Side-chain swaps in a nanobody against a Kushneria amidase

The starting design was a nanobody (VHH) that sat against a mostly loop-built patch of a nicotinamidase-related amidase from Kushneria, leading with CDR2. All structures and changes in binding described here were predicted, not measured.

Target sequence: MDALLVIDMQIGICTGRPCHDIDGVINRINALAAGMRAQGSPVIHLQFDGAPESAMAPLHAGWQLLPPIERPDMDRVIRRDASDAFLGTALAESLREAGVTRLLLTGHATELAVDTTLRAALSHGFDVVAVADAHTTCDRGALSADTIIDHHQQIWTRLASPAAHLELLSTATLLRSGFTVASPGNAHYHVRASASFRLECSC

Starting design: QVQLVESGGGLVQVGGSLRLSCVVSGSVPNIDSMGWYRQAPGKRREMVADILNVGYTAYAGSVKGRFTISRDNAKKTSYLQMNNVKPEDTGVYYCRLVSSSSYWGQGTQVTVSS

Residues are numbered sequentially along each chain, not by an antibody scheme. The binder's framework Y37 hydrogen-bonded to target H60, and M47 rested against that histidine. In CDR2, D50, L52 and A58 gathered around target A61, while Y56 lay on target I11 and P67. From CDR3, R96 and V98 reached target P52, E53 and S54. Each variant was built on the working design, the best one so far, and compared with it.

Following D50V and L52M in CDR2, the target was predicted to be bound far worse. D50 had pressed against target H60 and A61 and hydrogen-bonded to the A61 backbone, while L52 had covered A61 and G62. Valine cannot make that bond, but the variant could not be placed reliably, and neither swap could be singled out.

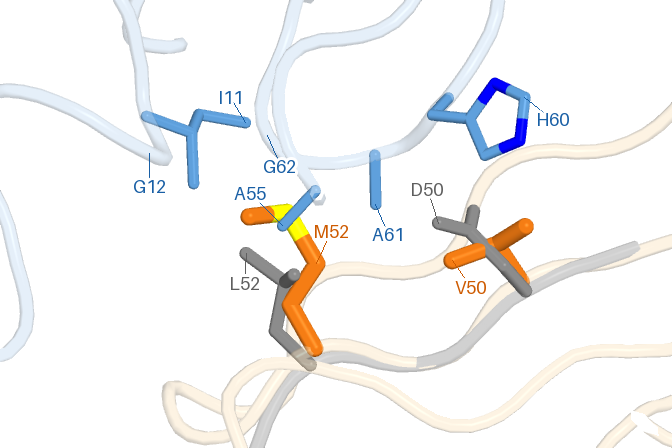
L52M and D50V laid onto the earlier pose near target H60, A61 and G62, with old side chains gray, new ones orange and target residues blue. In every panel, a dashed line is a polar contact in that particular model; the text follows the consensus of the predictions, so the two can differ.

T57I and A58P, also in CDR2, seemed highly unfavorable to modelled binding. T57 had only grazed target A61, whereas A58 had nestled against H60 and A61. No dependable pose emerged. Proline may have distorted the backbone, though isoleucine could also have contributed.

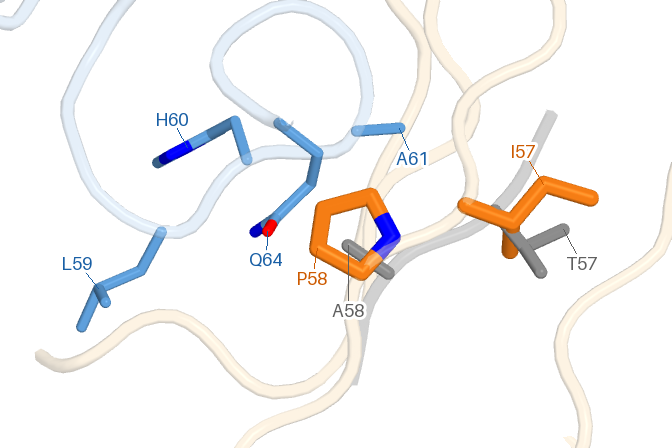
A58P and T57I laid onto the earlier pose beside target L59, H60, A61 and Q64.

With S33V included in CDR1, the binder was expected to underperform the working design. Valine settled against target A55, which serine had only brushed, and binder D50 gained a hydrogen bond to H60. However, binder V98 lost its contact with S54, a loss that may have outweighed those gains.

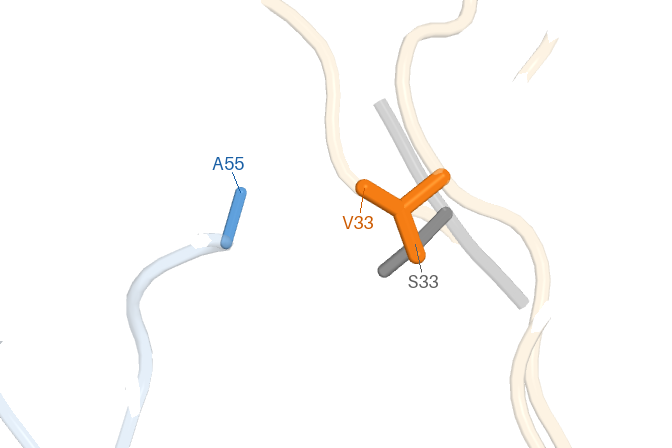
S33V beside target A55.

After L52N in CDR2 and R96N in CDR3, predicted binding was much weaker. N52 only skimmed target I11 and A61. N96 gave up arginine's backbone hydrogen bonds to P52 and E53, and its contact with E53, for a faint touch on H60. Binder M47 and A58 also came away from H60. Asparagine probably offered too little nonpolar surface at one site, too little reach at the other, or both.

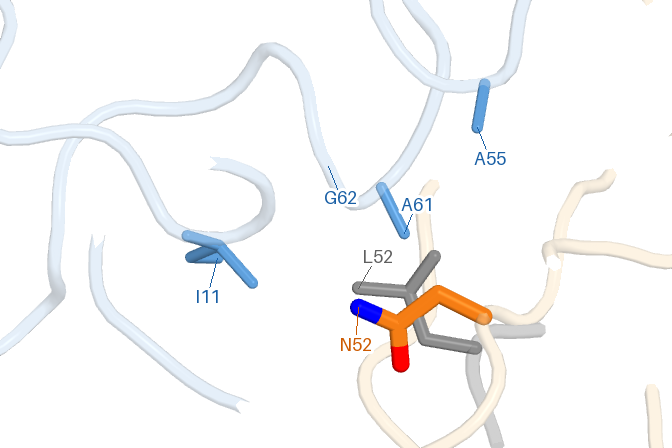
L52N among target I11, A55, A61 and G62.

L52I alone appeared strongly unfavorable to computed binding. Isoleucine lay against target I11 and A61, where leucine had met A61 and G62. The contacts did not explain so large a drop, though branching nearer the backbone may have fitted poorly.

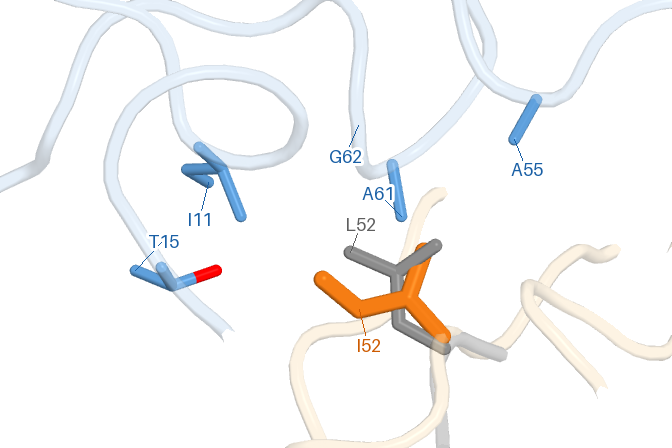
L52I among target I11, T15, A61 and G62.

Carrying S33T in CDR1 and D50S in CDR2, the binder was predicted to fall far behind the working design. Its position on the target became uncertain. S33 had made only a glancing contact with target A55, so losing aspartate's bond to the A61 backbone was a plausible cause, although this pair could not establish it.

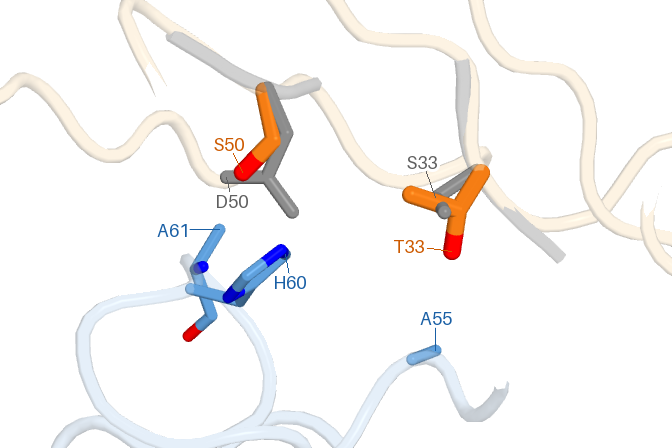
D50S and S33T laid onto the earlier pose near target A55, H60 and A61.

Following V54P in CDR2 and S101G in CDR3, the target was expected to be bound much less well. V54 had lightly touched target T15 and G16, and S101 had no lasting contact. The variant had no trustworthy pose. Such sparse contacts explained little, but proline and glycine can both alter a loop's shape.

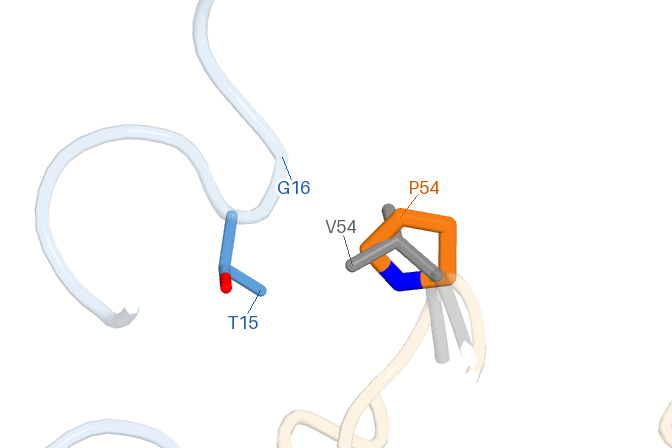
V54P beside target T15 and G16.

A58V in CDR2 with R96V in CDR3 looked very damaging to predicted binding. The pair added bulk against target H60 and A61 and removed the arginine that bonded to the P52 and E53 backbone. Either might explain why no convincing complex formed.

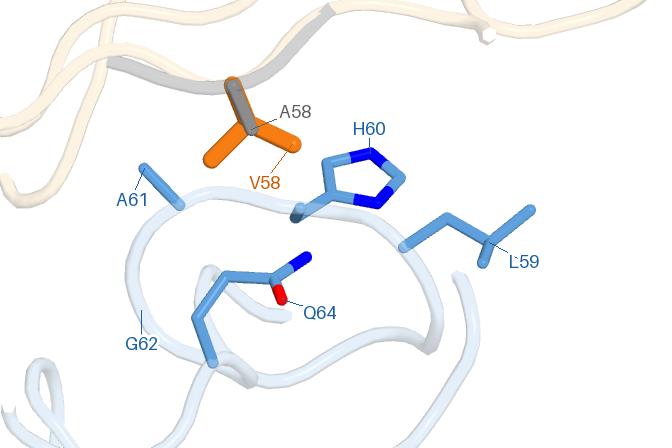
A58V laid onto the earlier pose near target L59, H60, A61 and Q64.

With Y56I in CDR2, the binder was computed to trail the working design badly. Tyrosine had spanned target I11 and P67, and the variant could not be positioned with confidence. Aromatic rings stack well on proline, and isoleucine probably lacked the breadth to cover both residues.

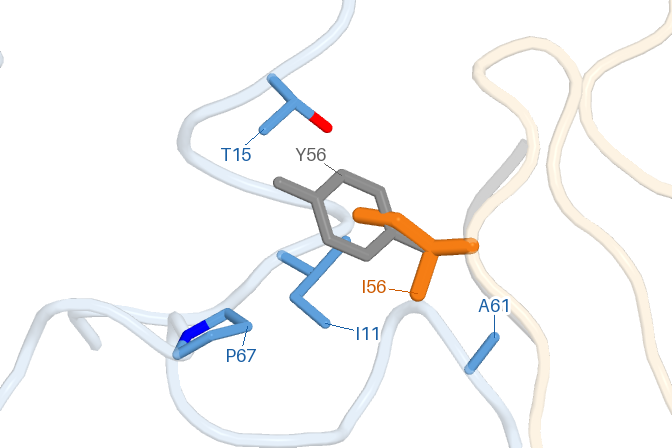
Y56I laid onto the earlier pose near target I11 and P67.

After D50H and V54L in CDR2, modelled binding fell steeply. No reliable arrangement was found. Histidine put a bulkier ring where aspartate had bonded to the backbone of target A61, while leucine enlarged a residue at the fringe of T15 and G16. Their effects could not be separated.

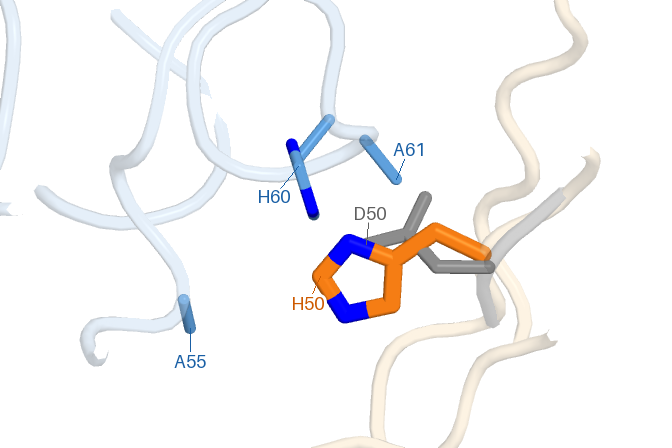
D50H laid onto the earlier pose near target A55, H60 and A61.

A58L by itself proved highly unfavorable to predicted binding. Alanine's methyl group had fitted against target H60 and A61, and with leucine the pose became uncertain. This CDR2 position apparently had little room to spare.

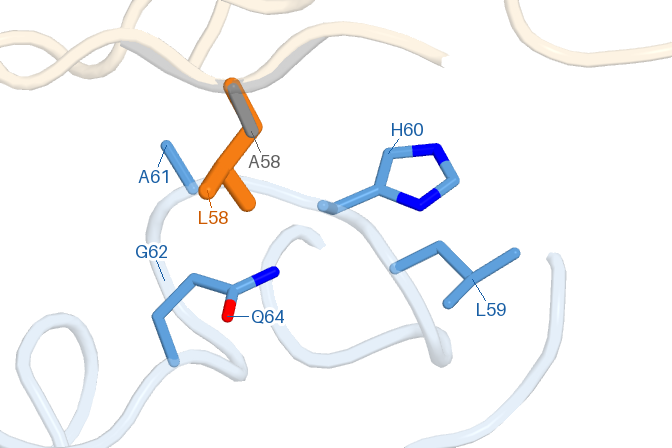
A58L laid onto the earlier pose near target L59, H60, A61 and Q64.

With V98I in CDR3, the binder was predicted to outbind the working design. Isoleucine rested on target S54 just as valine had, so the contacts showed no clear cause, though its extra carbon may have improved the fit. This variant became the working design.

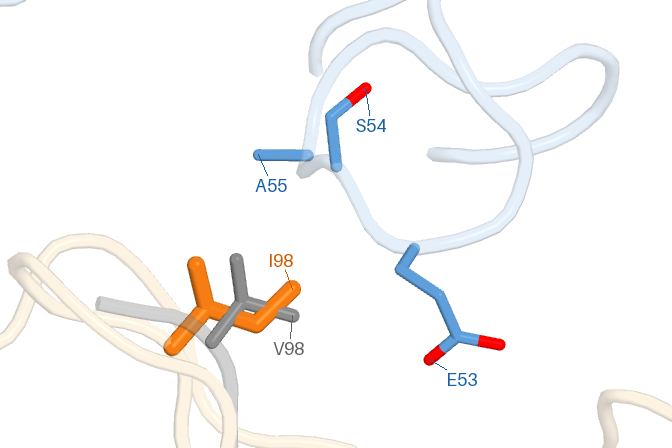
V98I beside target E53, S54 and A55.

Following D50S, this time alone, the target was predicted to be bound far worse. The CDR2 aspartate's contacts with target H60 and A61 gave way to an unresolved pose. Serine, shorter and uncharged, probably could not replace its bond to the A61 backbone, which fitted the earlier losses with valine, serine and histidine.

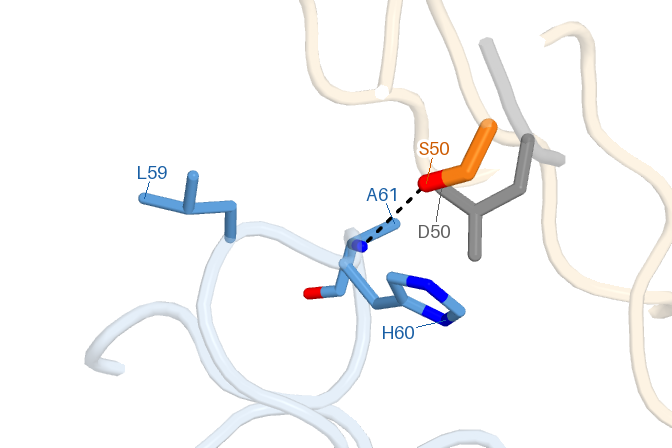
D50S beside target L59, H60 and A61.

S33I in CDR1 with A58G in CDR2 seemed favorable to computed binding. I33 sat against target A55, while G58 only brushed L59, H60, A61 and Q64. Binder Y59 gained a backbone-to-backbone hydrogen bond with target L59. In the framework, Y37 met target E53 and R45 formed a salt bridge with it, although D50 no longer pressed against A61. Glycine may have let the backbones approach, but neither swap was tested alone, and S33V had reached A55 without benefit. Both were carried into the working design.

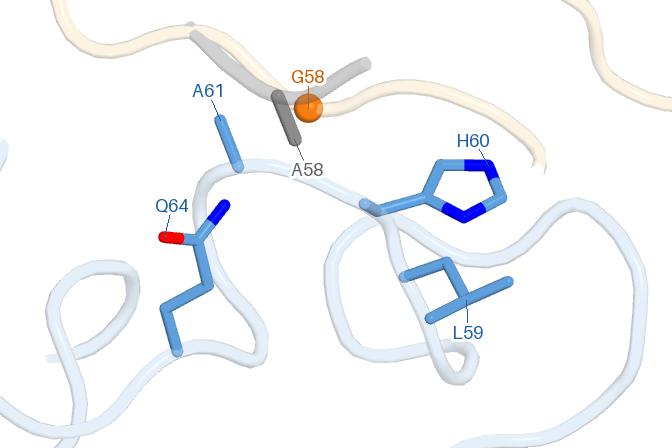
A58G beside target L59, H60, A61 and Q64.

Bearing Y56M and G58M in CDR2, the binder was expected to underperform the working design by a wide margin. No credible pose remained. One methionine replaced the ring on target I11 and P67, and the other probably crowded the L59 to A61 stretch. Either could have been responsible.

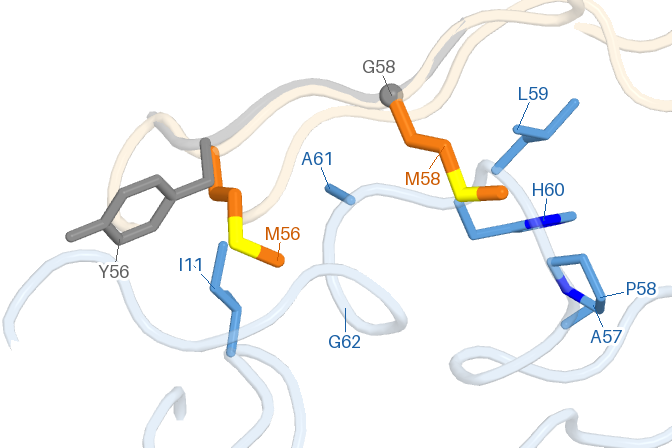
Y56M and G58M laid onto the earlier pose near target I11, L59, H60 and A61.

After P29E and N30S in CDR1, the target was predicted to be bound about as well as before. Neither position held a persistent target contact before or after, which probably explained the tolerance. The swaps were not kept.

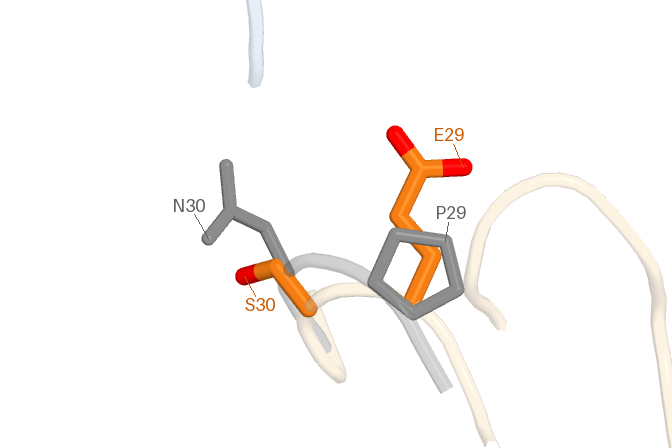
P29E and N30S, with no target residue close enough to be drawn.

The best design overall carried S33I, A58G and V98I, and was predicted to bind better than the start, with a confidently modelled interface.

Final design: QVQLVESGGGLVQVGGSLRLSCVVSGSVPNIDIMGWYRQAPGKRREMVADILNVGYTGYAGSVKGRFTISRDNAKKTSYLQMNNVKPEDTGVYYCRLISSSSYWGQGTQVTVSS

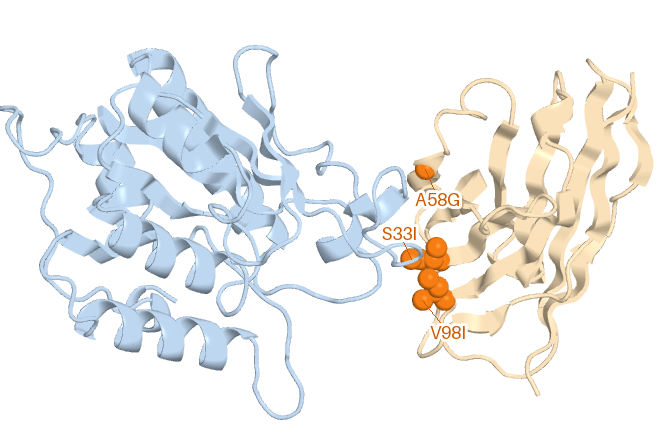
The whole final complex, with the target pale blue, the binder pale orange and side chains that differ from the start as orange spheres.

The predictions favored a closely fitted CDR2: aspartate at binder position 50 bonding to the target's A61 backbone, leucine at 52 against T15 and A61, and tyrosine at 56 across I11 and P67. Position 58 suited glycine or alanine, and in the final design its neighbors T57 and Y59 used their backbones to hydrogen-bond to target Q64 and L59. Binder Y37 and M47 also held target H60, while Y37, R45, R96 and W104 surrounded target E53, a natural partner for arginine. R96 was only ever replaced in pairs, so its own importance remained an inference. Isoleucine was favored at 33 when paired with G58, and at 98, although its S54 contact was not evident in the final complex.

The predictions argued against replacing D50, L52 or Y56, even with a near relative, against anything larger than alanine at 58, and against valine alone at 33.